# Mutating a minibinder against a LysR substrate binding domain

Our target was a LysR substrate binding domain protein from Bacillota.

Target sequence: MDVTFSLEHNMKRIHDVKKHHLFDSGIYLICKKNDMLSRKRLIRESDLSGRTLMVGNTSPPELKAVQQRLIAGGNISYFNSPDHNTTLTNVASERGICLSPGFLNDHTGEFVWIPFDCQEKMPCALYTHKSESRKFVLDFVKMVQDKYKDDPLAV

Starting binder: NEDELEKELEELEKELYEELQEVRGSPDGVFTEEQIFKIARLFARIRAVERKLKKHKKKHKKHH

In silico complex, binder last:
């Protein structure tokens, strides 16, 4: 078994692996560069009033909780999107905005990713098989852990 | 010189981020052995440049 990156929530029932924590991924607003929201350093719920939120089918539980809370607040419309690419297409055409885990940011520069003001975080980790003992694998895990400790941005 | 080292470091850090992101954003999140070796080589190159920069900045700081 090689090394696997995953949300910790997805792996909590897997017992033959060892968890190597990396970071707690934040929730970010994704918008076009020319959106007025792109000028903000932090997005609050009140900033989203009157917008249409693209909501994915497979959102992590933490993100789903935030989305549901926003919808229940009554000041935002929503659209069910079948996948991430469809969501980004609608954001690019200015049909909506979306919230996304920071670990998905590819830094291509097409979209602006701005932190969303909420308490929810998504713990992420690397996983190895319990019996993994190869030095180069364990050294790799340590180096990746150290990298995210030293660079707190964009996750 | 220091400018060339900083540019090299920026390029290596970008390449490292892209390699890590390719796996983090993938459906299965799996690092293959080949990817592990490729990324480990990038870490080694980055560390080497960082050591050279640290020595250069330490020498420059002594002149102030």
């Amino acid at each position: 078994m090689d090394v696997t990156f995953s949300l910790e929530h997805n792996m909590k029932r897997i017992h033959d692996v060892k968890k190597h924590h990396l970071f707690d991924s934040g929730i970010y607003l994704i918008c076009k560069k020319n959106d007025m929201l792109s000028r903000k350093r932090l997005i609050r719920e009140s900033d989203l009033s009157g917008r249409t939120l693209m909501v994915g089918n497979t959102s992590p539980p933490e993100l789903k909780a935030v989305q549901q809370r926003l919808i229940a607040g009554g000041n935002i419309s929503y659209f069910n999107s079948p996948d991430h690419n469809t969501t980004l297409t609608n954001v690019a055409s200015e049909r909506g905005i979306c919230l996304s885990p920071g670990f998905l940011n590819d830094h291509t520069g097409e979209f602006v990713w701005i932190p969303f003001d909420c308490q929810e975080k998504m713990p992420c980790a690397l996983y190895t098989h319990k019996s993994e003992s190869r030095k180069f694998v364990l050294d790799f895990v340590k180096m990746v852990q150290d990298k995210y400790k030293d660079d707190p941005l964009a996750v | 010189n220091e400018d060339e080292l900083e540019k090299e470091l920026e390029e290596l850090e970008k390449e490292l981020y892209e390699e890590l992101q390719e796996v983090r954003g993938s459906p299965d999140g799996v690092f293959t052995e080949e990817q592990i070796f490729k990324i480990a080589r990038l870490f080694a190159r980055i560390r080497a440049v960082e050591r050279k920069l640290k020595k250069h900045k330490k020498k420059h700081k002594k002149h102030h």

Every structure and binding change here was predicted by computation, not measured.

## F43K

We first altered the binder by F43K, and its predicted grip loosened. Phe43, on the binder's second helix, had rested against the target's Met143, Val144 and Lys147. Lysine kept only Met143, and binder Ile36 lost contact with target Val3. A positive charge probably suited this greasy patch poorly, especially beside another lysine.

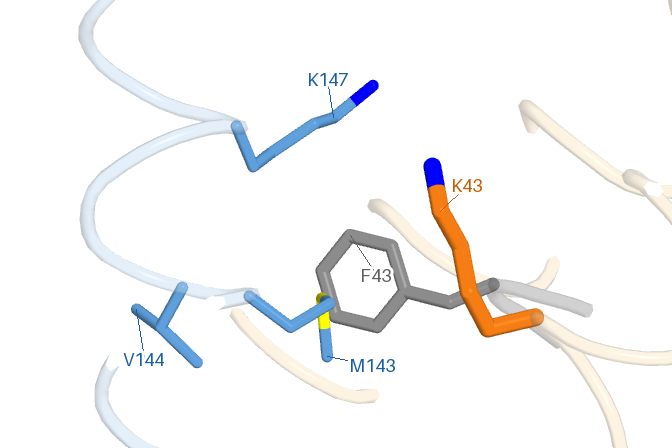
F43K, with the old side chain gray, the new one orange, and target Met143, Val144 and Lys147 blue. Each close-up shows one of several predicted models, with close polar atoms joined by dashes; the description keeps to bonds found in a majority of the models.

## L16W, L20R and E33V

Given L16W, L20R and E33V, the binder was expected to bind far less readily. On its first helix, Leu16 had leaned on target Lys147 and Leu20 had grazed Val144 and Tyr148; on its second, Glu33 had met target Phe136. The variant could not be placed reliably, so we had no new contacts to explain the loss.

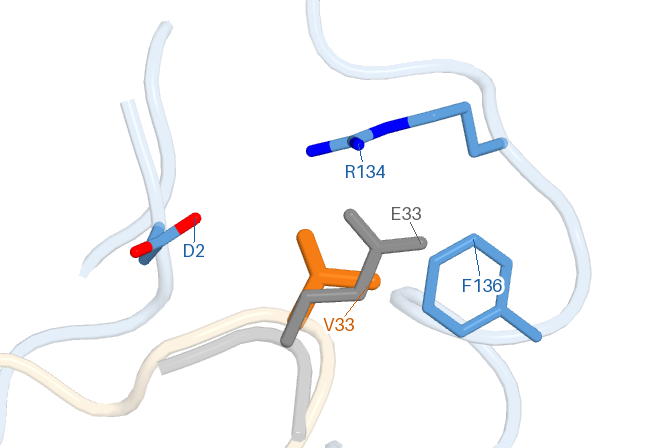
E33V, laid onto the parent's pose, near target Asp2, Arg134 and Phe136.

## V30Y and F31M

Against the parent sequence, V30Y with F31M likely lost heavily on binding. In the binder's loop, Val30 had only skimmed the target, but Phe31 had made a backbone hydrogen bond with target Val3 and nestled among Val3, Leu126 and Phe140. Losing that ring was a plausible cause, though the new pose was uncertain and neither mutation was tried alone.

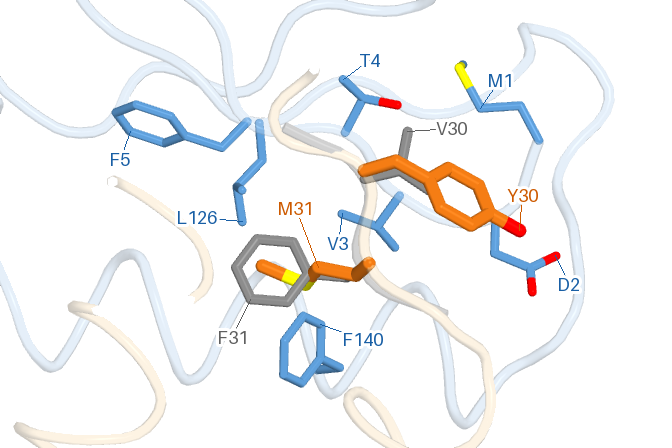
V30Y and F31M beside target Met1 through Phe5, Leu126 and Phe140.

## E13K

With E13K, the modelled grip stayed about the same. Glu13, on the binder's first helix, had formed a salt bridge with target Lys147, whereas lysine found no lasting partner. That bridge apparently contributed little, as is common for charge pairs exposed to water. We kept the starting sequence.

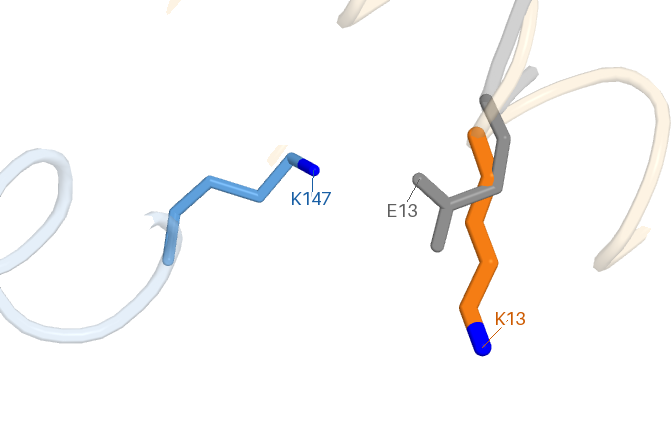
E13K next to target Lys147.

## I39M

Next came I39M, predicted to bind far more loosely than the parent sequence. At this second-helix position, both isoleucine and methionine lay against target Phe140, so the contacts did not explain the drop. Perhaps the stiffer, branched isoleucine fitted the ring better than a flexible chain could.

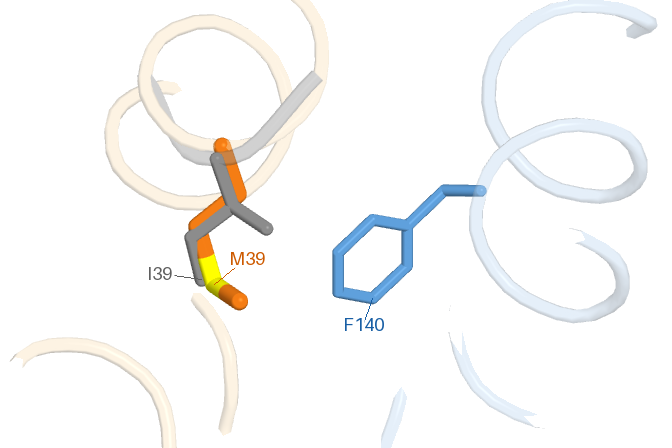
I39M beside target Phe140.

## F31Y, E33D and F43Y

We altered the binder by F31Y, E33D and F43Y, and its computed grip weakened sharply. Binder Tyr31 kept the loop's old contacts. Binder Asp33 exchanged target Phe136 for a salt bridge with Arg134, but sat near the negative Asp2. Binder Tyr43 held target Met143 and lost Val144 and Lys147. Repulsion or awkwardly buried hydroxyls may have hurt; this step could not separate them.

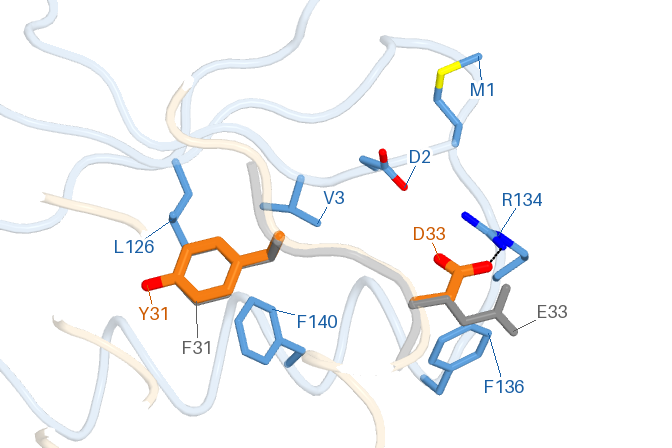
F31Y and E33D amid target Asp2, Val3, Leu126, Arg134, Phe136 and Phe140.

## F37R

Carrying F37R, the binder was predicted to bind more readily. On its second helix, arginine lay against target Phe136 as phenylalanine had, and binder Glu33 gained a salt bridge with target Arg134. Arginine can cover an aromatic ring while leaving its charge within reach of water, which may have helped. This became the parent sequence.

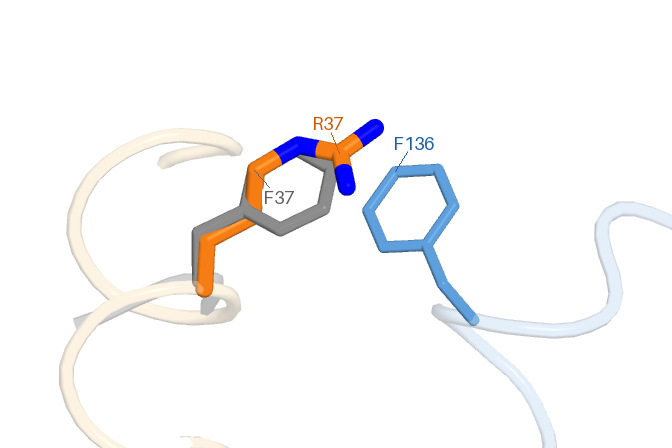
F37R alongside target Phe136.

## E13D

Against the new parent sequence, E13D likely tied on binding. The shorter acid preserved the salt bridge with target Lys147. With neither shortening nor charge reversal making a clear difference, binder position 13 looked tolerant, and we left it as glutamate.

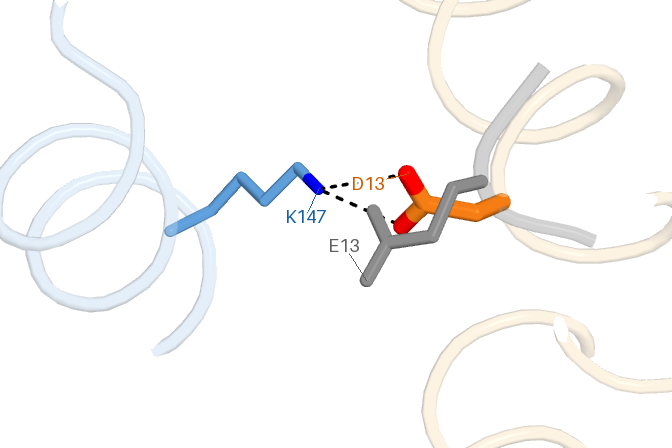
E13D near target Lys147.

## G29A

With G29A, the binder was expected to grip worse. This loop residue kept its backbone hydrogen bond with target Phe5 and added a packing contact there, while binder Tyr17 reached target Leu153. So why the loss? The contacts did not say, but glycine permits backbone angles that alanine resists, and the loop may have needed them.

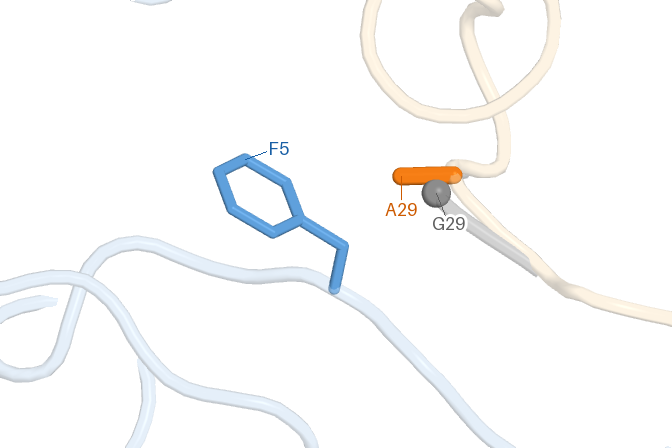
G29A beside target Phe5.

## Y17F and R24M

Then came Y17F with R24M, probably tighter than the parent sequence. On the binder's first helix, Tyr17 had hydrogen-bonded to target His107 and the Asn105 backbone; phenylalanine instead settled against Lys147, Tyr148 and Leu153. Binder Met24 retained target Phe5 and Tyr148, giving up arginine's contact with Phe103 and its hydrogen bond to Tyr148.

Binder Leu20 now also pressed on target Tyr148, suggesting a hydrophobic cluster around that ring. This may have outweighed the costs elsewhere: binder Gln21 lost a hydrogen bond to the target's Phe103 backbone, binder Phe31 left target Leu126, and binder Glu13 approached the target's negative Asp151. We carried both mutations forward without knowing their separate shares.

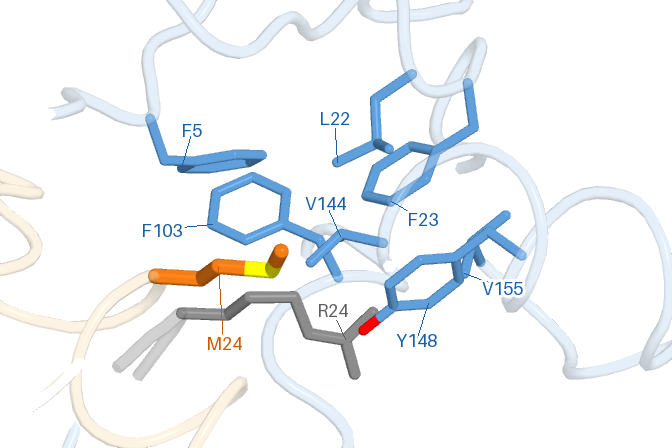
R24M among target residues including Phe5, Phe103 and Tyr148.

## T32H, I36F and R37L

We altered the binder by T32H, I36F and R37L, leaving its predicted grip much as it was. In the loop, His32 picked up target Met1, and Phe31 regained target Leu126. Binder Phe36 kept target Phe136 and Phe140 but lost Val3, while binder Leu37 and Glu33 both came away from Phe136. Gains and losses may have cancelled, and the parent sequence stood.

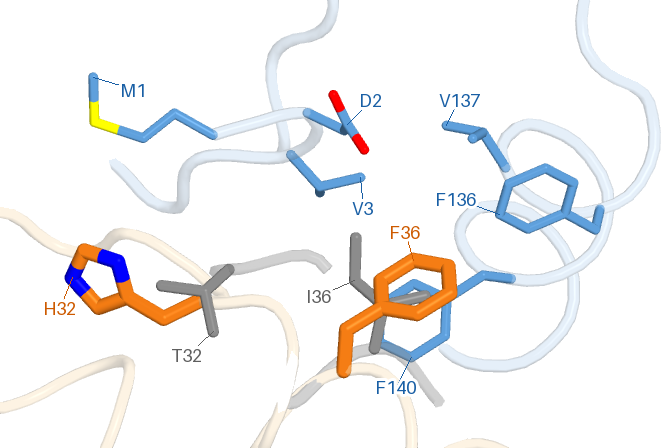
T32H and I36F with target Met1, Val3, Phe136 and Phe140.

## Q21L, M24E and F31W

Bearing Q21L, M24E and F31W, the binder was computed to bind far less readily. Its Gln21 had hydrogen-bonded to the target's Leu104 backbone, its Met24 had met Phe5 and Tyr148, and its Phe31 had met Val3 and Phe140. No dependable pose emerged, so a charge among aromatic rings, or an oversized tryptophan, remained only guesses at the cause.

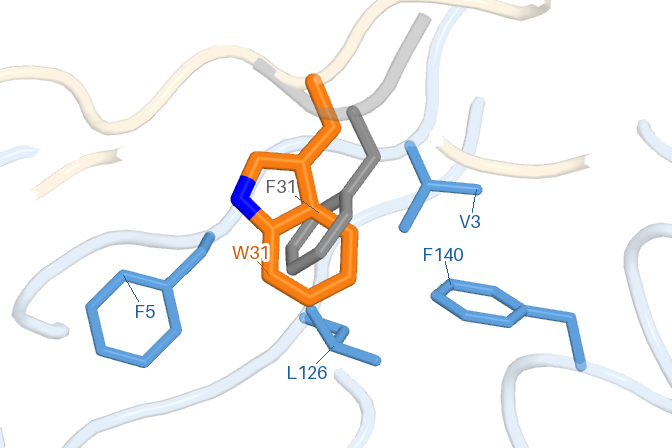
F31W near target Val3, Phe5, Leu126 and Phe140.

## E13D, revisited

Against the current parent sequence, E13D again likely tied on binding. Either acid formed the salt bridge with target Lys147 while lying near the similarly charged Asp151. Shortening the side chain thus removed neither attraction nor repulsion, and glutamate stayed.

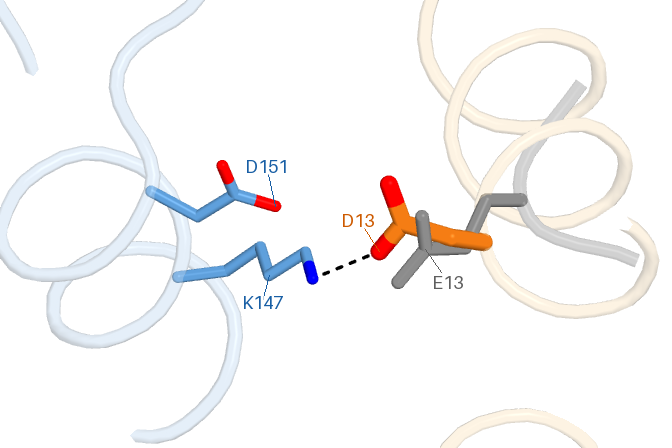
E13D with target Lys147 and Asp151.

## D28E

With D28E, the binder was predicted to grip about as well as before. Both acids only brushed target Thr4 and Phe5 from the loop. The extra length apparently found nothing useful at this edge of the interface, and we did not keep it.

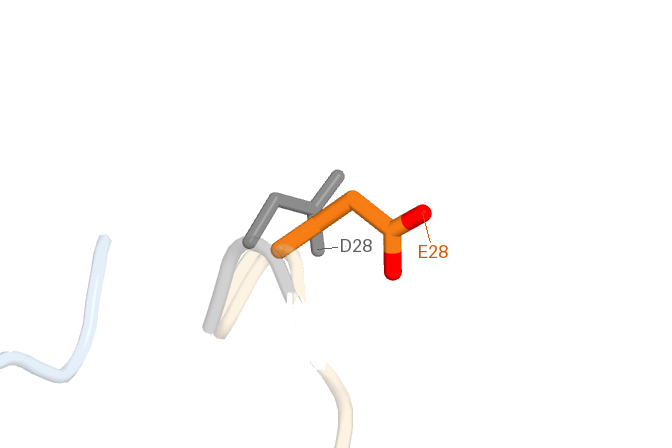
D28E, with no target residue close enough to draw.

## Q21I, A40S and F43L

This step brought Q21I, A40S and F43L, probably tighter than the parent sequence. Binder Ile21 gave up the hydrogen bond to the target's Leu104 backbone but still lay against Leu104 and Asp106. On the second helix, Ser40 lightly touched target Phe140 as well as Met143, and Leu43 kept phenylalanine's partners, target Met143, Val144 and Lys147.

Meanwhile, binder Phe17 spread onto target Asp106 and His107, although binder Glu50 came near the target's negative Asp151. Better nonpolar fit was a reasonable inference, but no single mutation could take the credit. All three entered the parent sequence.

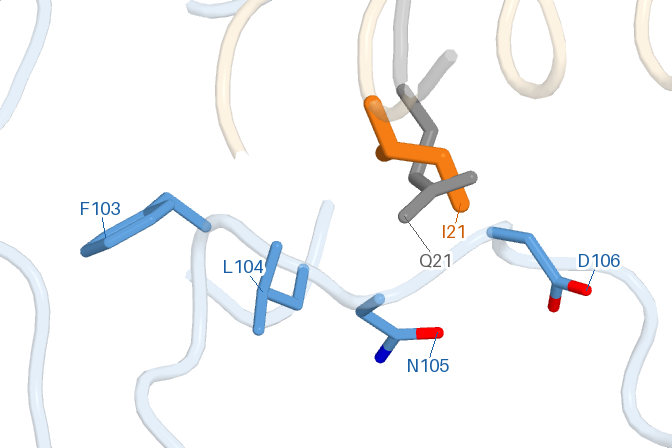
Q21I beside target Phe103, Leu104, Asn105 and Asp106.

## I21V and D28N

We altered the binder by I21V and D28N, and its modelled grip hardly moved. Binder Val21 still reached target Leu104 and Asp106, and binder Asn28 stayed at the fringe of target Thr4 and Phe5. A smaller branched side chain and a neutral loop residue seemed acceptable together, but neither was adopted.

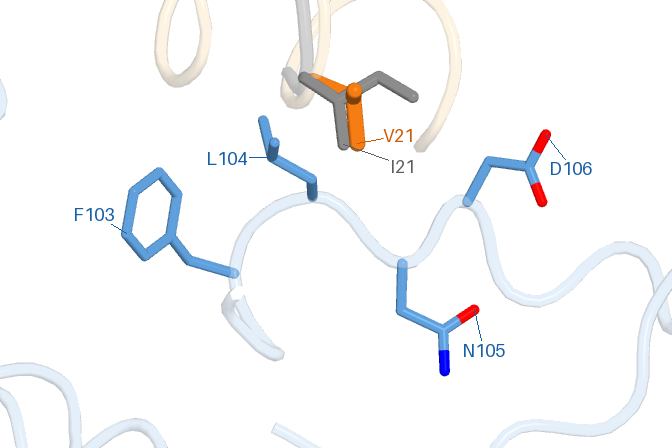
I21V along target Phe103 through Asp106.

## L20A, M24Q and E33L

Given L20A, M24Q and E33L, the binder was expected to bind much less readily. Its Leu20 and Met24 had both covered target Tyr148, with Met24 also reaching Phe5, and its Glu33 had rested on target Phe136. The variant's placement was unreliable. Eroding the hydrophobic cluster could have caused the loss, but so could the change at position 33.

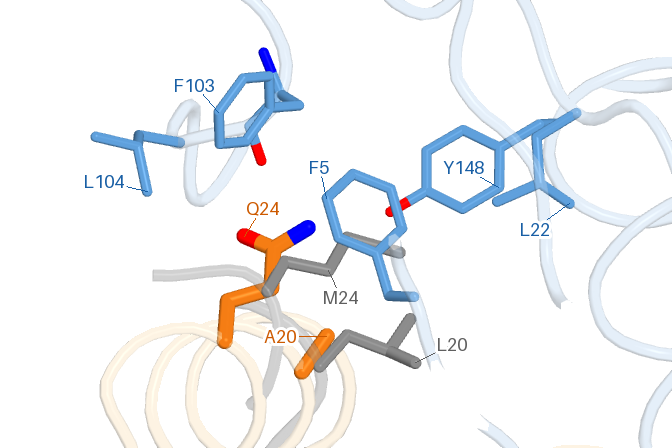
L20A and M24Q, laid onto the parent's pose, near target Phe5, Phe103 and Tyr148.

## G29V and L43F

Against the parent sequence, G29V with L43F likely lost on binding. Binder Val29 kept the backbone hydrogen bond and added contact with target Phe5, just as alanine had. Binder Phe43 touched the same target residues as leucine. The result fitted a preference for glycine in the loop, although restoring phenylalanine may also have contributed.

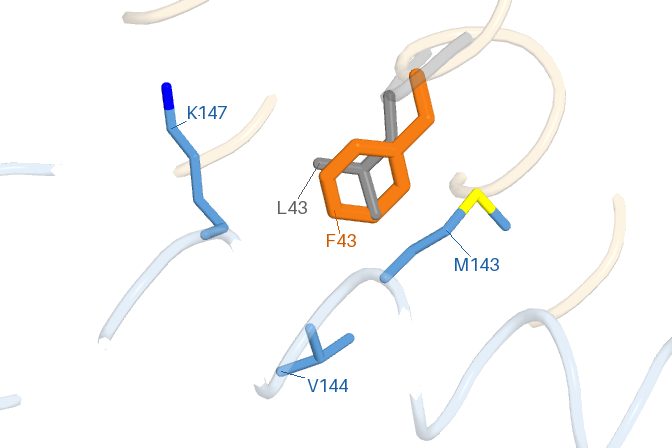
L43F against target Met143, Val144 and Lys147.

## Y17F, Q21I, R24M, F37R, A40S and F43L together

The best design carried these six mutations and was predicted to bind far better than the start, with a confidently modelled interface.

Final binder: NEDELEKELEELEKELFEELIEVMGSPDGVFTEEQIRKISRLLARIRAVERKLKKHKKKHKKHH

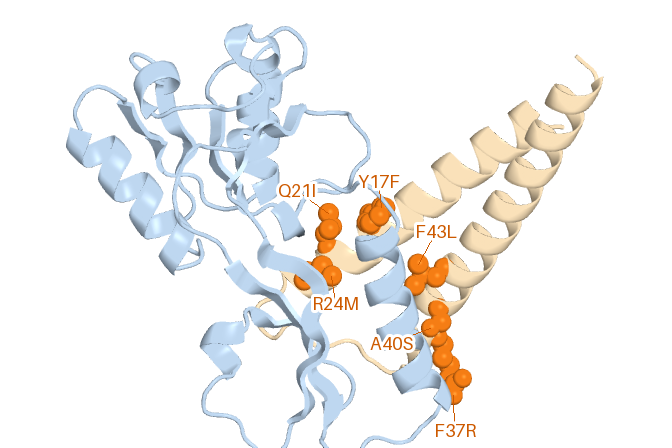
The final complex, with the target pale blue, the binder pale orange, and side chains that differ from the start as orange spheres.

So what did this target want? On the binder's first helix, the predictions favored nonpolar side chains: Phe17, Leu20 and Met24 around target Tyr148, and isoleucine or valine at position 21 against target Leu104. In the loop, they favored Gly29 and Phe31, whose backbones paired with target Phe5 and Val3.

On the second helix, they favored hydrophobic Ile36 and especially Ile39 against target Phe140, and a nonpolar residue such as Leu43 against target Met143 and Val144. Binder Arg37 outdid phenylalanine beside target Phe136, though a combination containing leucine there tied. Binder positions 13 and 28 tolerated the changes tried.

The predictions argued directly against lysine at 43, methionine at 39 and alanine at 29. More tentatively, because these came only in combinations, they discouraged replacing binder Leu20, Phe31 or Glu33, or putting glutamate or glutamine at 24. Overall, they favored well-fitted hydrophobic contacts, even at the price of some side-chain hydrogen bonds.